Substitutions in a nanobody against a glyoxalase-like protein

The target is a glyoxalase-like domain-containing protein from the Terrabacteria group.

Target sequence: MATEIQISFDANDPPKLAGFWAQALGYVQQPPPPGFATWEEFAVKNNIPFDSVDDYAAIIDPDGRGPRFLFQRVPEGKTAKNRVHLDIRPGLDAVARLVSLGATRVREHNDQTGHWVVMLDPEGNEFCVS

Starting nanobody, numbered sequentially along the chain: QVQLQESGGGLVQPGGSLRLSCAASGLPIDGYDVSWYRQAPGKERELVATTKYNGSITQYADSVKGRFTISRDNAKNTVSLQMNSLKPEDTAVYYCNLSILYGPRRIEYWGQGTQVTVSS

Backbone model:
């Protein structure tokens, strides 16, 4: 059985960055389990310290197939190119939509080896679209 | 207080079958990943089967695939493990586990376990 992974982002604004990636990937905010109206209710019931609403955001694949994404607040900004990035495959016609959601188009690669667009998310993290 | 109570263990001959059950109290299991783990004497606890939080995905260890079936009943707040074609190497204490991710945390609940012994 293969090991399950989670994707985690350090973010200055976790709810905003989570919102971008949810829309980019067709993910949704992780809801509390049935029986709880809020995550605060869940935390109280389970005797868990409730974290600030803005310190974390989590998004999930509504079909349960893809990995969970966690976004966690950090004070520092990005200072160097990411050494790990996501490659997403919504089709290249999605580039305009991603820009309207807050991404930045960096460059396009189109030759015999492939066709993709390098983009930045709203916090400057590199990712590739094809 | 959350409690998980396993049942259905026992002694069975090789090739036989058992059905384990896990009853949860103190919270609904809907929205949680529910798993069965097992631990043989002198060995590490190992994952056997999982039914994912939305119920649409089940996963099995390679050693039990095709022989064991996990199922959940959210209305009865129970999870079952049907174990067929049992082998001596399936002898272990079987544990029920509920888990959910909350922010950066993995929240888990464990049962006390039920013994399964496969022997002549």
């Amino acid at each position: 059985m293969a090991t399950e992974i989670q994707i985690s982002f350090d973010a200055n604004d976790p709810p905003k960055l989570a919102g971008f990636w949810a829309q980019a990937l067709g993910y949704v905010q992780q809801p509390p389990p049935p029986g709880f109206a809020t995550w605060e209710e869940f935390a109280v019931k389970n005797n868990i310290p409730f974290d600030s609403v803005d310190d974390y955001a989590a998004i999930i694949d509504p079909d349960g197939r893809g990995p969970r994404f966690l976004f966690q607040r950090v004070p520092e900004g990005k200072t160097a190119k990411n050494r790990v990035h996501l490659d997403i495959r919504p089709g290249l016609d999605a580039v305009a939509r991603l820009v309207s959601l807050g991404a930045t188009r960096v460059r396009e690669h189109n030759d015999q080896t492939g066709h993709w667009v390098v983009m930045l998310d709203p916090e400057g993290n590199e990712f590739c679209v094809s | 207080q959350v409690q998980l109570q396993e049942s259905g263990g026992g002694l069975v001959q090789p090739g036989g079958s058992l059905r384990l059950s896990c009853a949860a109290s103190g919270l609904p299991i809907d929205g949680y990943d529910v798993s069965w783990y097992r631990q043989a004497p002198g060995k590490e606890r190992e994952l056997v089967a999982t039914t994912k939080y939305n119920g649409s995905i089940t996963q099995y260890a390679d050693s039990v695939k095709g022989r064991f079936t996990i199922s959940r009943d959210n209305a009865k707040n129970t999870v079952s493990l049907q174990m067929n074609s049992l082998k001596p190497e399936d002898t272990a204490v079987y544990y029920c586990n509920l888990s959910i991710l909350y922010g950066p945390r993995r929240i888990e609940y464990w049962g006390q376990g039920t013994q399964v012994t496969v022997s002549s």

All structures and binding outcomes here are computed predictions, and none has been measured.

True or false: D30E, in the binder's CDR1, strengthens predicted binding to the target.

Prediction: False; binding is essentially unchanged. Aspartate and glutamate both rest against target P34, and the longer side chain finds no new partner for its charge. The starting design remains the parent sequence, the best so far and the basis for the next variant.

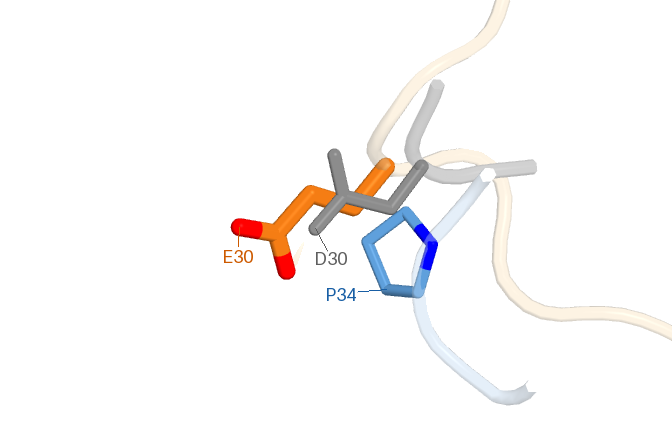
D30E beside target P34, with the old side chain in gray, the new one in orange and target residues in blue. Here and below, any dashes link polar atoms that lie close in one sampled model; only those that persist from model to model count as bonds in the text.

Is L27Q, in CDR1, expected to hurt binding?

Prediction: No, it is essentially neutral. Leucine only grazes target N46, whereas the glutamine amide hydrogen-bonds to it and the side chain meets target F36. Meanwhile binder I100 loses contact with target F42, which may cancel the gain. The parent sequence is kept.

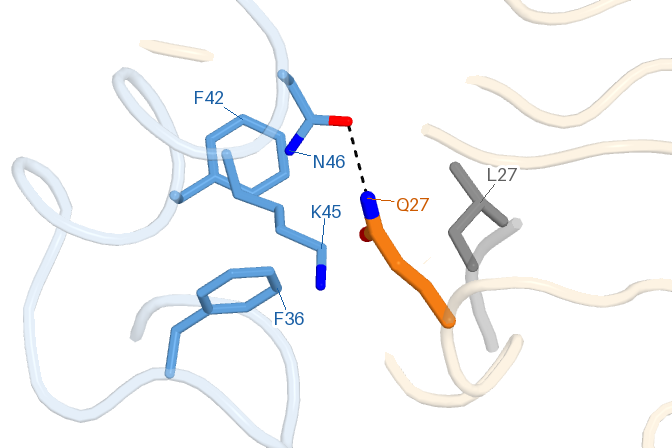
L27Q with target F36, F42, K45 and N46.

Does P104Y/Y109S, in CDR3, make the modelled binder less effective?

Prediction: No, it is about equally effective. Proline at binder 104 touches target Y56; tyrosine also reaches target L70 and hydrogen-bonds to target S8 and Q72. Binder N54, R105 and I107 gain contacts too, but serine at 109 gives up the hydrogen bond to target N46. Gains and losses may balance, and neither substitution is carried forward.

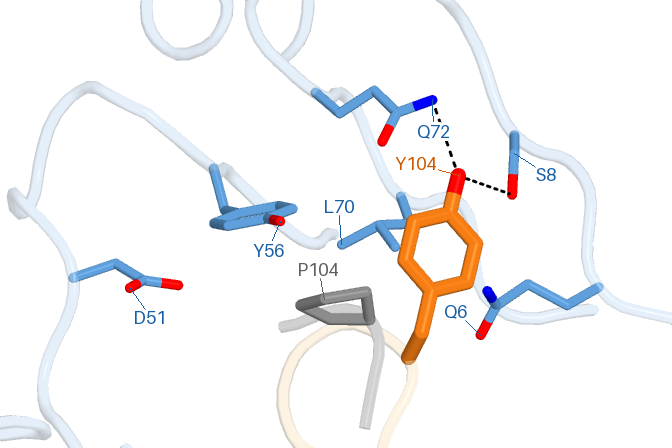
P104Y with target Q6, S8, D51, Y56, L70 and Q72.

In predicted binding, is K52R/L101Y an improvement or a regression from the parent sequence?

Prediction: An improvement. In CDR2, arginine keeps lysine's salt bridge to target E4 and adds a hydrogen bond to the backbone of target G64, while nearby binder N54 settles against target D63. In CDR3, tyrosine at 101 retains leucine's backbone hydrogen bond to target Q30 and its contact with target R68. An aromatic ring may suit that arginine's flat, charged end better, but this variant alone cannot separate the substitutions. Both enter the parent sequence.

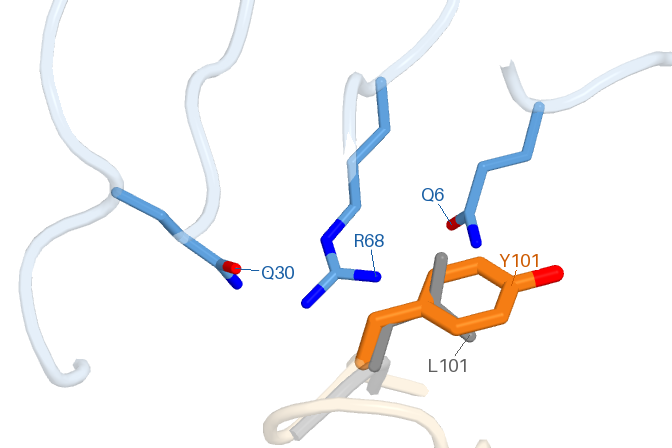
L101Y with target Q6, Q30 and R68.

Would D30E be a step backward for this new parent sequence?

Prediction: No, more like standing still. Either acid again lies against target P34. Binder N54 loses a hydrogen bond to the backbone of target P62, at no evident cost. The binder keeps D30.

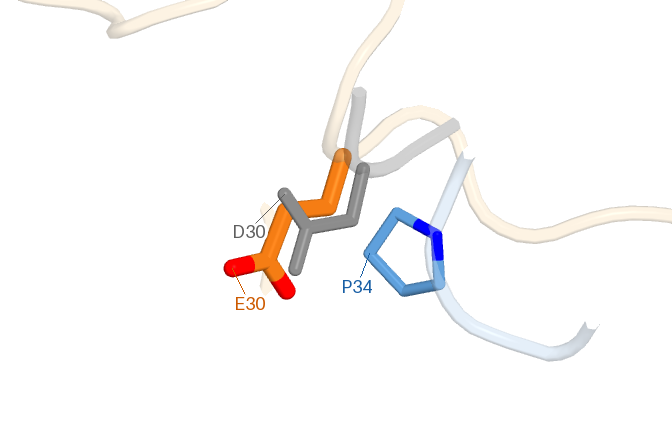
D30E next to target P34.

Is the N54S variant, altered in CDR2, a poorer predicted binder than the parent sequence?

Prediction: No, it is a better one. Asparagine hydrogen-bonds to the backbone of target P62 and D63. Serine keeps the bond and the close contact with D63 but lets go of P62, so the contacts do not explain the gain. A smaller polar side chain may simply fit this stretch of backbone more easily. N54S joins the parent sequence.

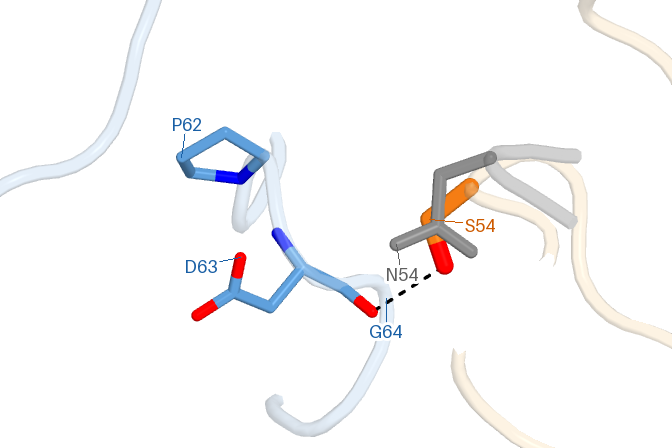
N54S with target P62, D63 and G64.

True or false: D30E/I57Y strengthens computed binding.

Prediction: False; binding stays about the same. Isoleucine at binder 57, in CDR2, leans on target R65, and tyrosine extends that contact to target G64. Glutamate at 30 stays against target P34. The broader contact brings no apparent benefit, and the parent sequence stands.

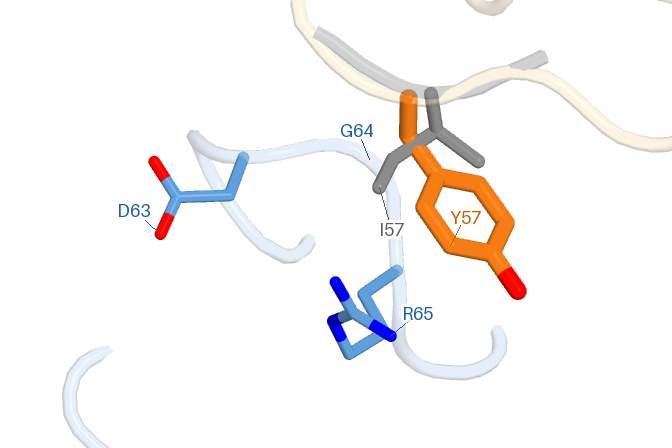
I57Y with target D63, G64 and R65.

Is D33Y/R105Y expected to hurt binding?

Prediction: Yes, binding suffers greatly. In CDR1, binder D33 has no stable target contact, and its replacement hydrogen-bonds to target E4. Binder R52 also gains a bond to the backbone of target R65. In CDR3, however, tyrosine at 105 trades a salt bridge with target D51 for contact with target I48. Losing that charge pair is a plausible cause, though the added bulk at 33 may share the blame. Both substitutions are dropped.

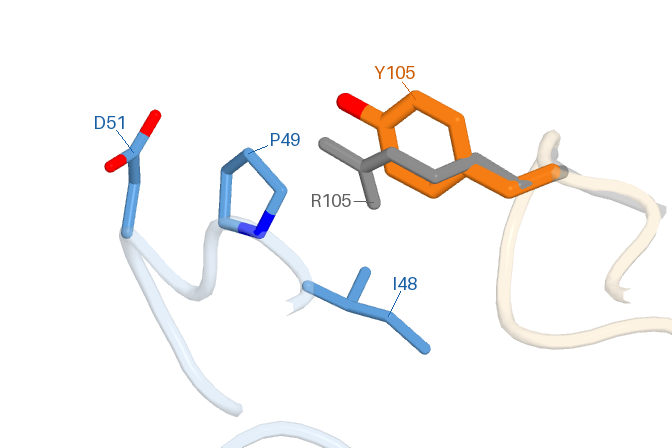
R105Y with target I48, P49 and D51.

Does I57W render the binder less effective in the model?

Prediction: Yes, less effective. Tryptophan lies against target R65 just as isoleucine does, so the contacts offer no explanation. Since tyrosine is tolerated here alongside D30E, the trouble may be the size or shape of the double ring rather than aromatic character. The binder keeps I57.

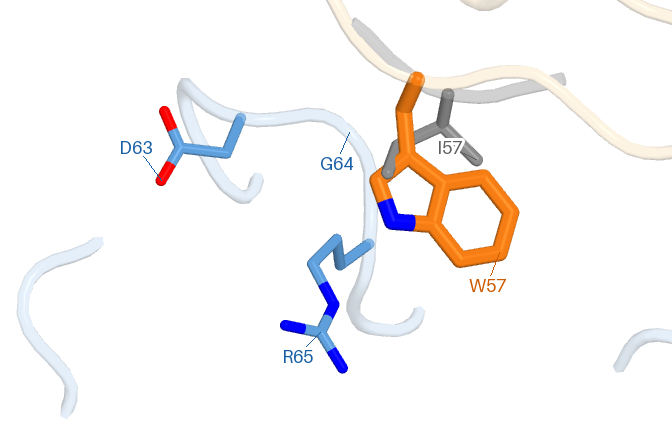
I57W with target D63, G64 and R65.

For predicted binding, is S56I/Y102I an improvement or a regression?

Prediction: Neither; it performs on par with the parent sequence. At binder 102, isoleucine meets the same hydrophobic patch as tyrosine, formed by target W39, F42, A43 and I48. This suggests that nonpolar surface matters more there than the ring or hydroxyl. In CDR2, isoleucine at 56 firms up serine's faint contact with target D63, while binder I107 loses touch with target F42. Neither substitution is kept.

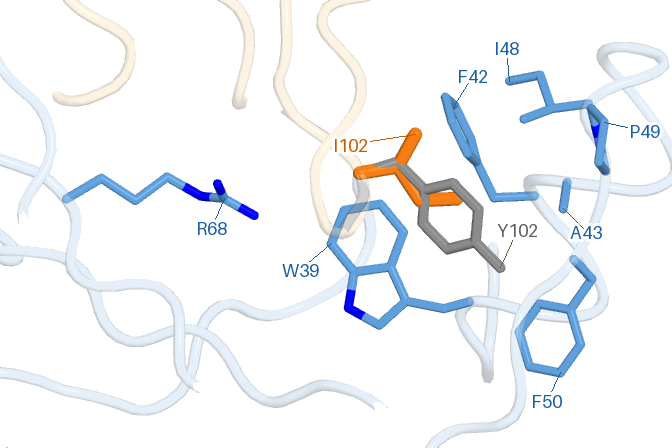
Y102I with target W39, F42, A43, I48, P49, F50 and R68.

Would G31R/Y53W be a step backward for this binder?

Prediction: Yes, modelled binding worsens. In CDR1, glycine at 31 only brushes target P34, whereas arginine lies along target P33 and P34. In CDR2, tryptophan at 53 keeps tyrosine's contacts with target I60 and G64 but loses its hydrogen bond to the backbone of target D61. Binder S54 also stops nestling against target D63, although binder R52 and S56 gain bonds to the target backbone. The losses around 53 may outweigh the gains, but an effect of G31R cannot be excluded. The parent sequence is unchanged.

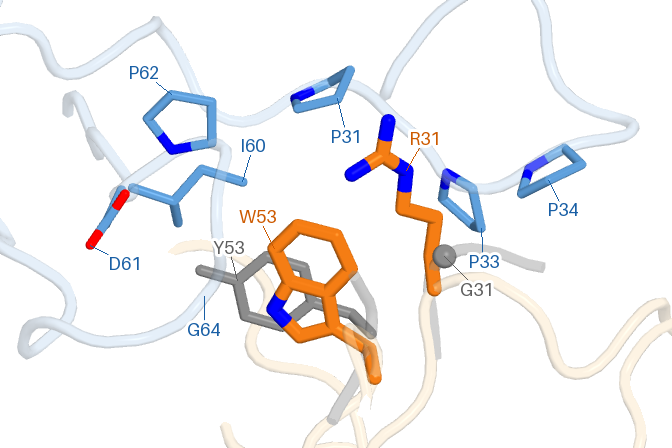
Y53W and G31R with target P31, P33, P34, I60, D61, P62 and G64.

Is S54G/Y101H predicted to be a poorer binder than the parent sequence?

Prediction: Yes, a poorer binder. Glycine at 54 loses serine's hydrogen bond to target D63 and hardly reaches that residue. Histidine at 101 keeps the contacts with target Q30 and R68, though its smaller ring may be a weaker partner for arginine. Either change could be responsible, and new contacts from binder R52 to target G66 and binder S56 to target R65 do not compensate. The variant is set aside.

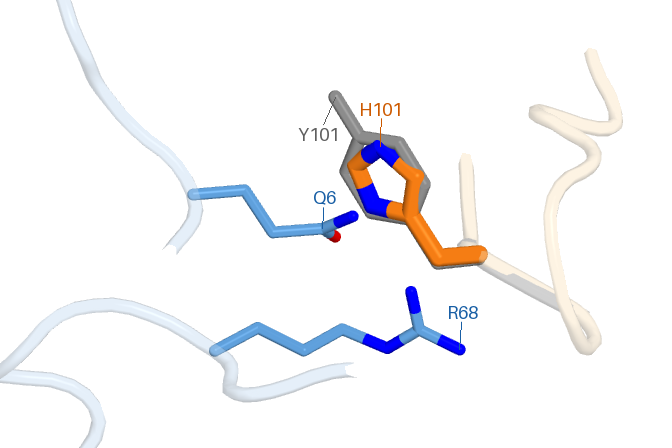
Y101H with target Q6 and R68.

True or false: R52K, which restores the starting residue, strengthens predicted binding.

Prediction: False; binding is essentially unchanged. In the current parent sequence, binder R52 hydrogen-bonds to the backbone of target G64 without its earlier salt bridge to target E4. Lysine makes the salt bridge instead. Their equivalence suggests that L101Y supplies most of the gain from K52R/L101Y, although this comparison now includes N54S. The binder keeps R52.

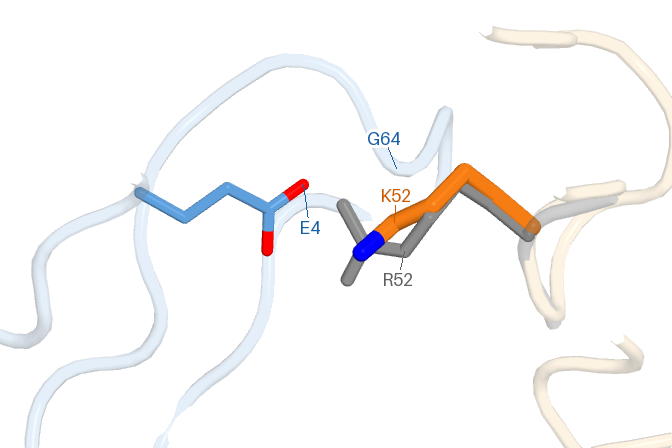
R52K with target E4 and G64.

Does Y53H hurt computed binding?

Prediction: Yes, severely. Tyrosine sits against target I60 and G64 and hydrogen-bonds to the backbone of target D61, while histidine keeps only a glancing contact with I60. Binder R52 also loses its bond to target G64, and binder S54 its snug fit against target D63. As this is a lone substitution, position 53 clearly matters, probably because tyrosine's reach helps seat the whole of CDR2. The binder keeps Y53.

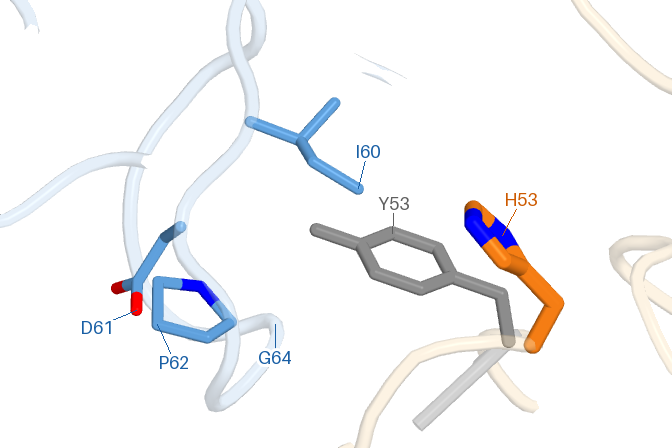
Y53H with target I60, D61, P62 and G64.

Does P28K/Y102W leave the modelled binder less effective?

Prediction: Yes, less effective. In CDR1, lysine at 28 loses most of proline's contact with target P34. Tryptophan at 102 still meets target W39, A43 and I48 but exchanges target F42 for F50, and the salt bridge from binder R105 to target D51 disappears. The larger ring may disturb CDR3, or removing proline may loosen CDR1. Neither substitution is carried forward.

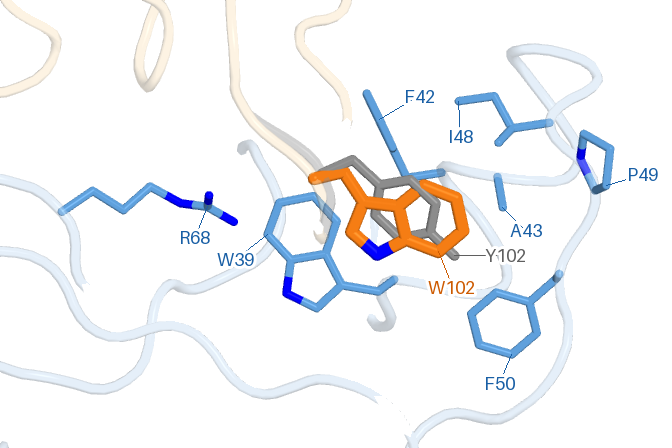
Y102W with target W39, F42, A43, I48, P49, F50 and R68.

The best design overall carries K52R/N54S/L101Y. It is predicted to bind better than the starting nanobody, with moderate confidence in the modelled interface.

Final sequence: QVQLQESGGGLVQPGGSLRLSCAASGLPIDGYDVSWYRQAPGKERELVATTRYSGSITQYADSVKGRFTISRDNAKNTVSLQMNSLKPEDTAVYYCNLSIYYGPRRIEYWGQGTQVTVSS

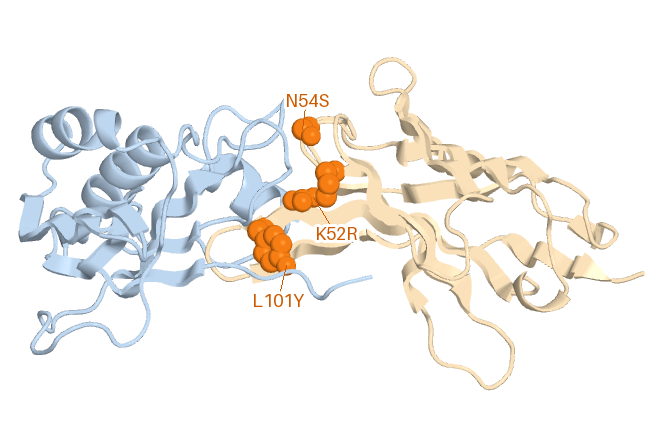
The whole final complex, with the target in pale blue, the binder in pale orange and the K52R, N54S and L101Y side chains as orange spheres.

The predictions favor a binder whose CDR2 fits closely along target I60 to R65. That means tyrosine at binder 53, combining nonpolar contact with a hydrogen bond to the target backbone, and a small polar serine at 54. Either arginine or lysine serves at 52, and isoleucine or tyrosine at 57.

In CDR3, they favor tyrosine at binder 101 against target R68, tyrosine or isoleucine at 102 on the hydrophobic patch around target W39, and probably arginine at 105 to pair with target D51. Binder P28, D30 and Y32 cover target P33 and P34, with either acid acceptable at 30.

The clearest substitutions to avoid are Y53H and, less severely, I57W. The pairs G31R/Y53W, S54G/Y101H, P28K/Y102W and especially D33Y/R105Y also weaken predicted binding, though their members are not tested separately. Extra contacts alone are a poor guide on this target, where the predictions favor side chains that fit while preserving the interactions of binder Y53, S54 and R105.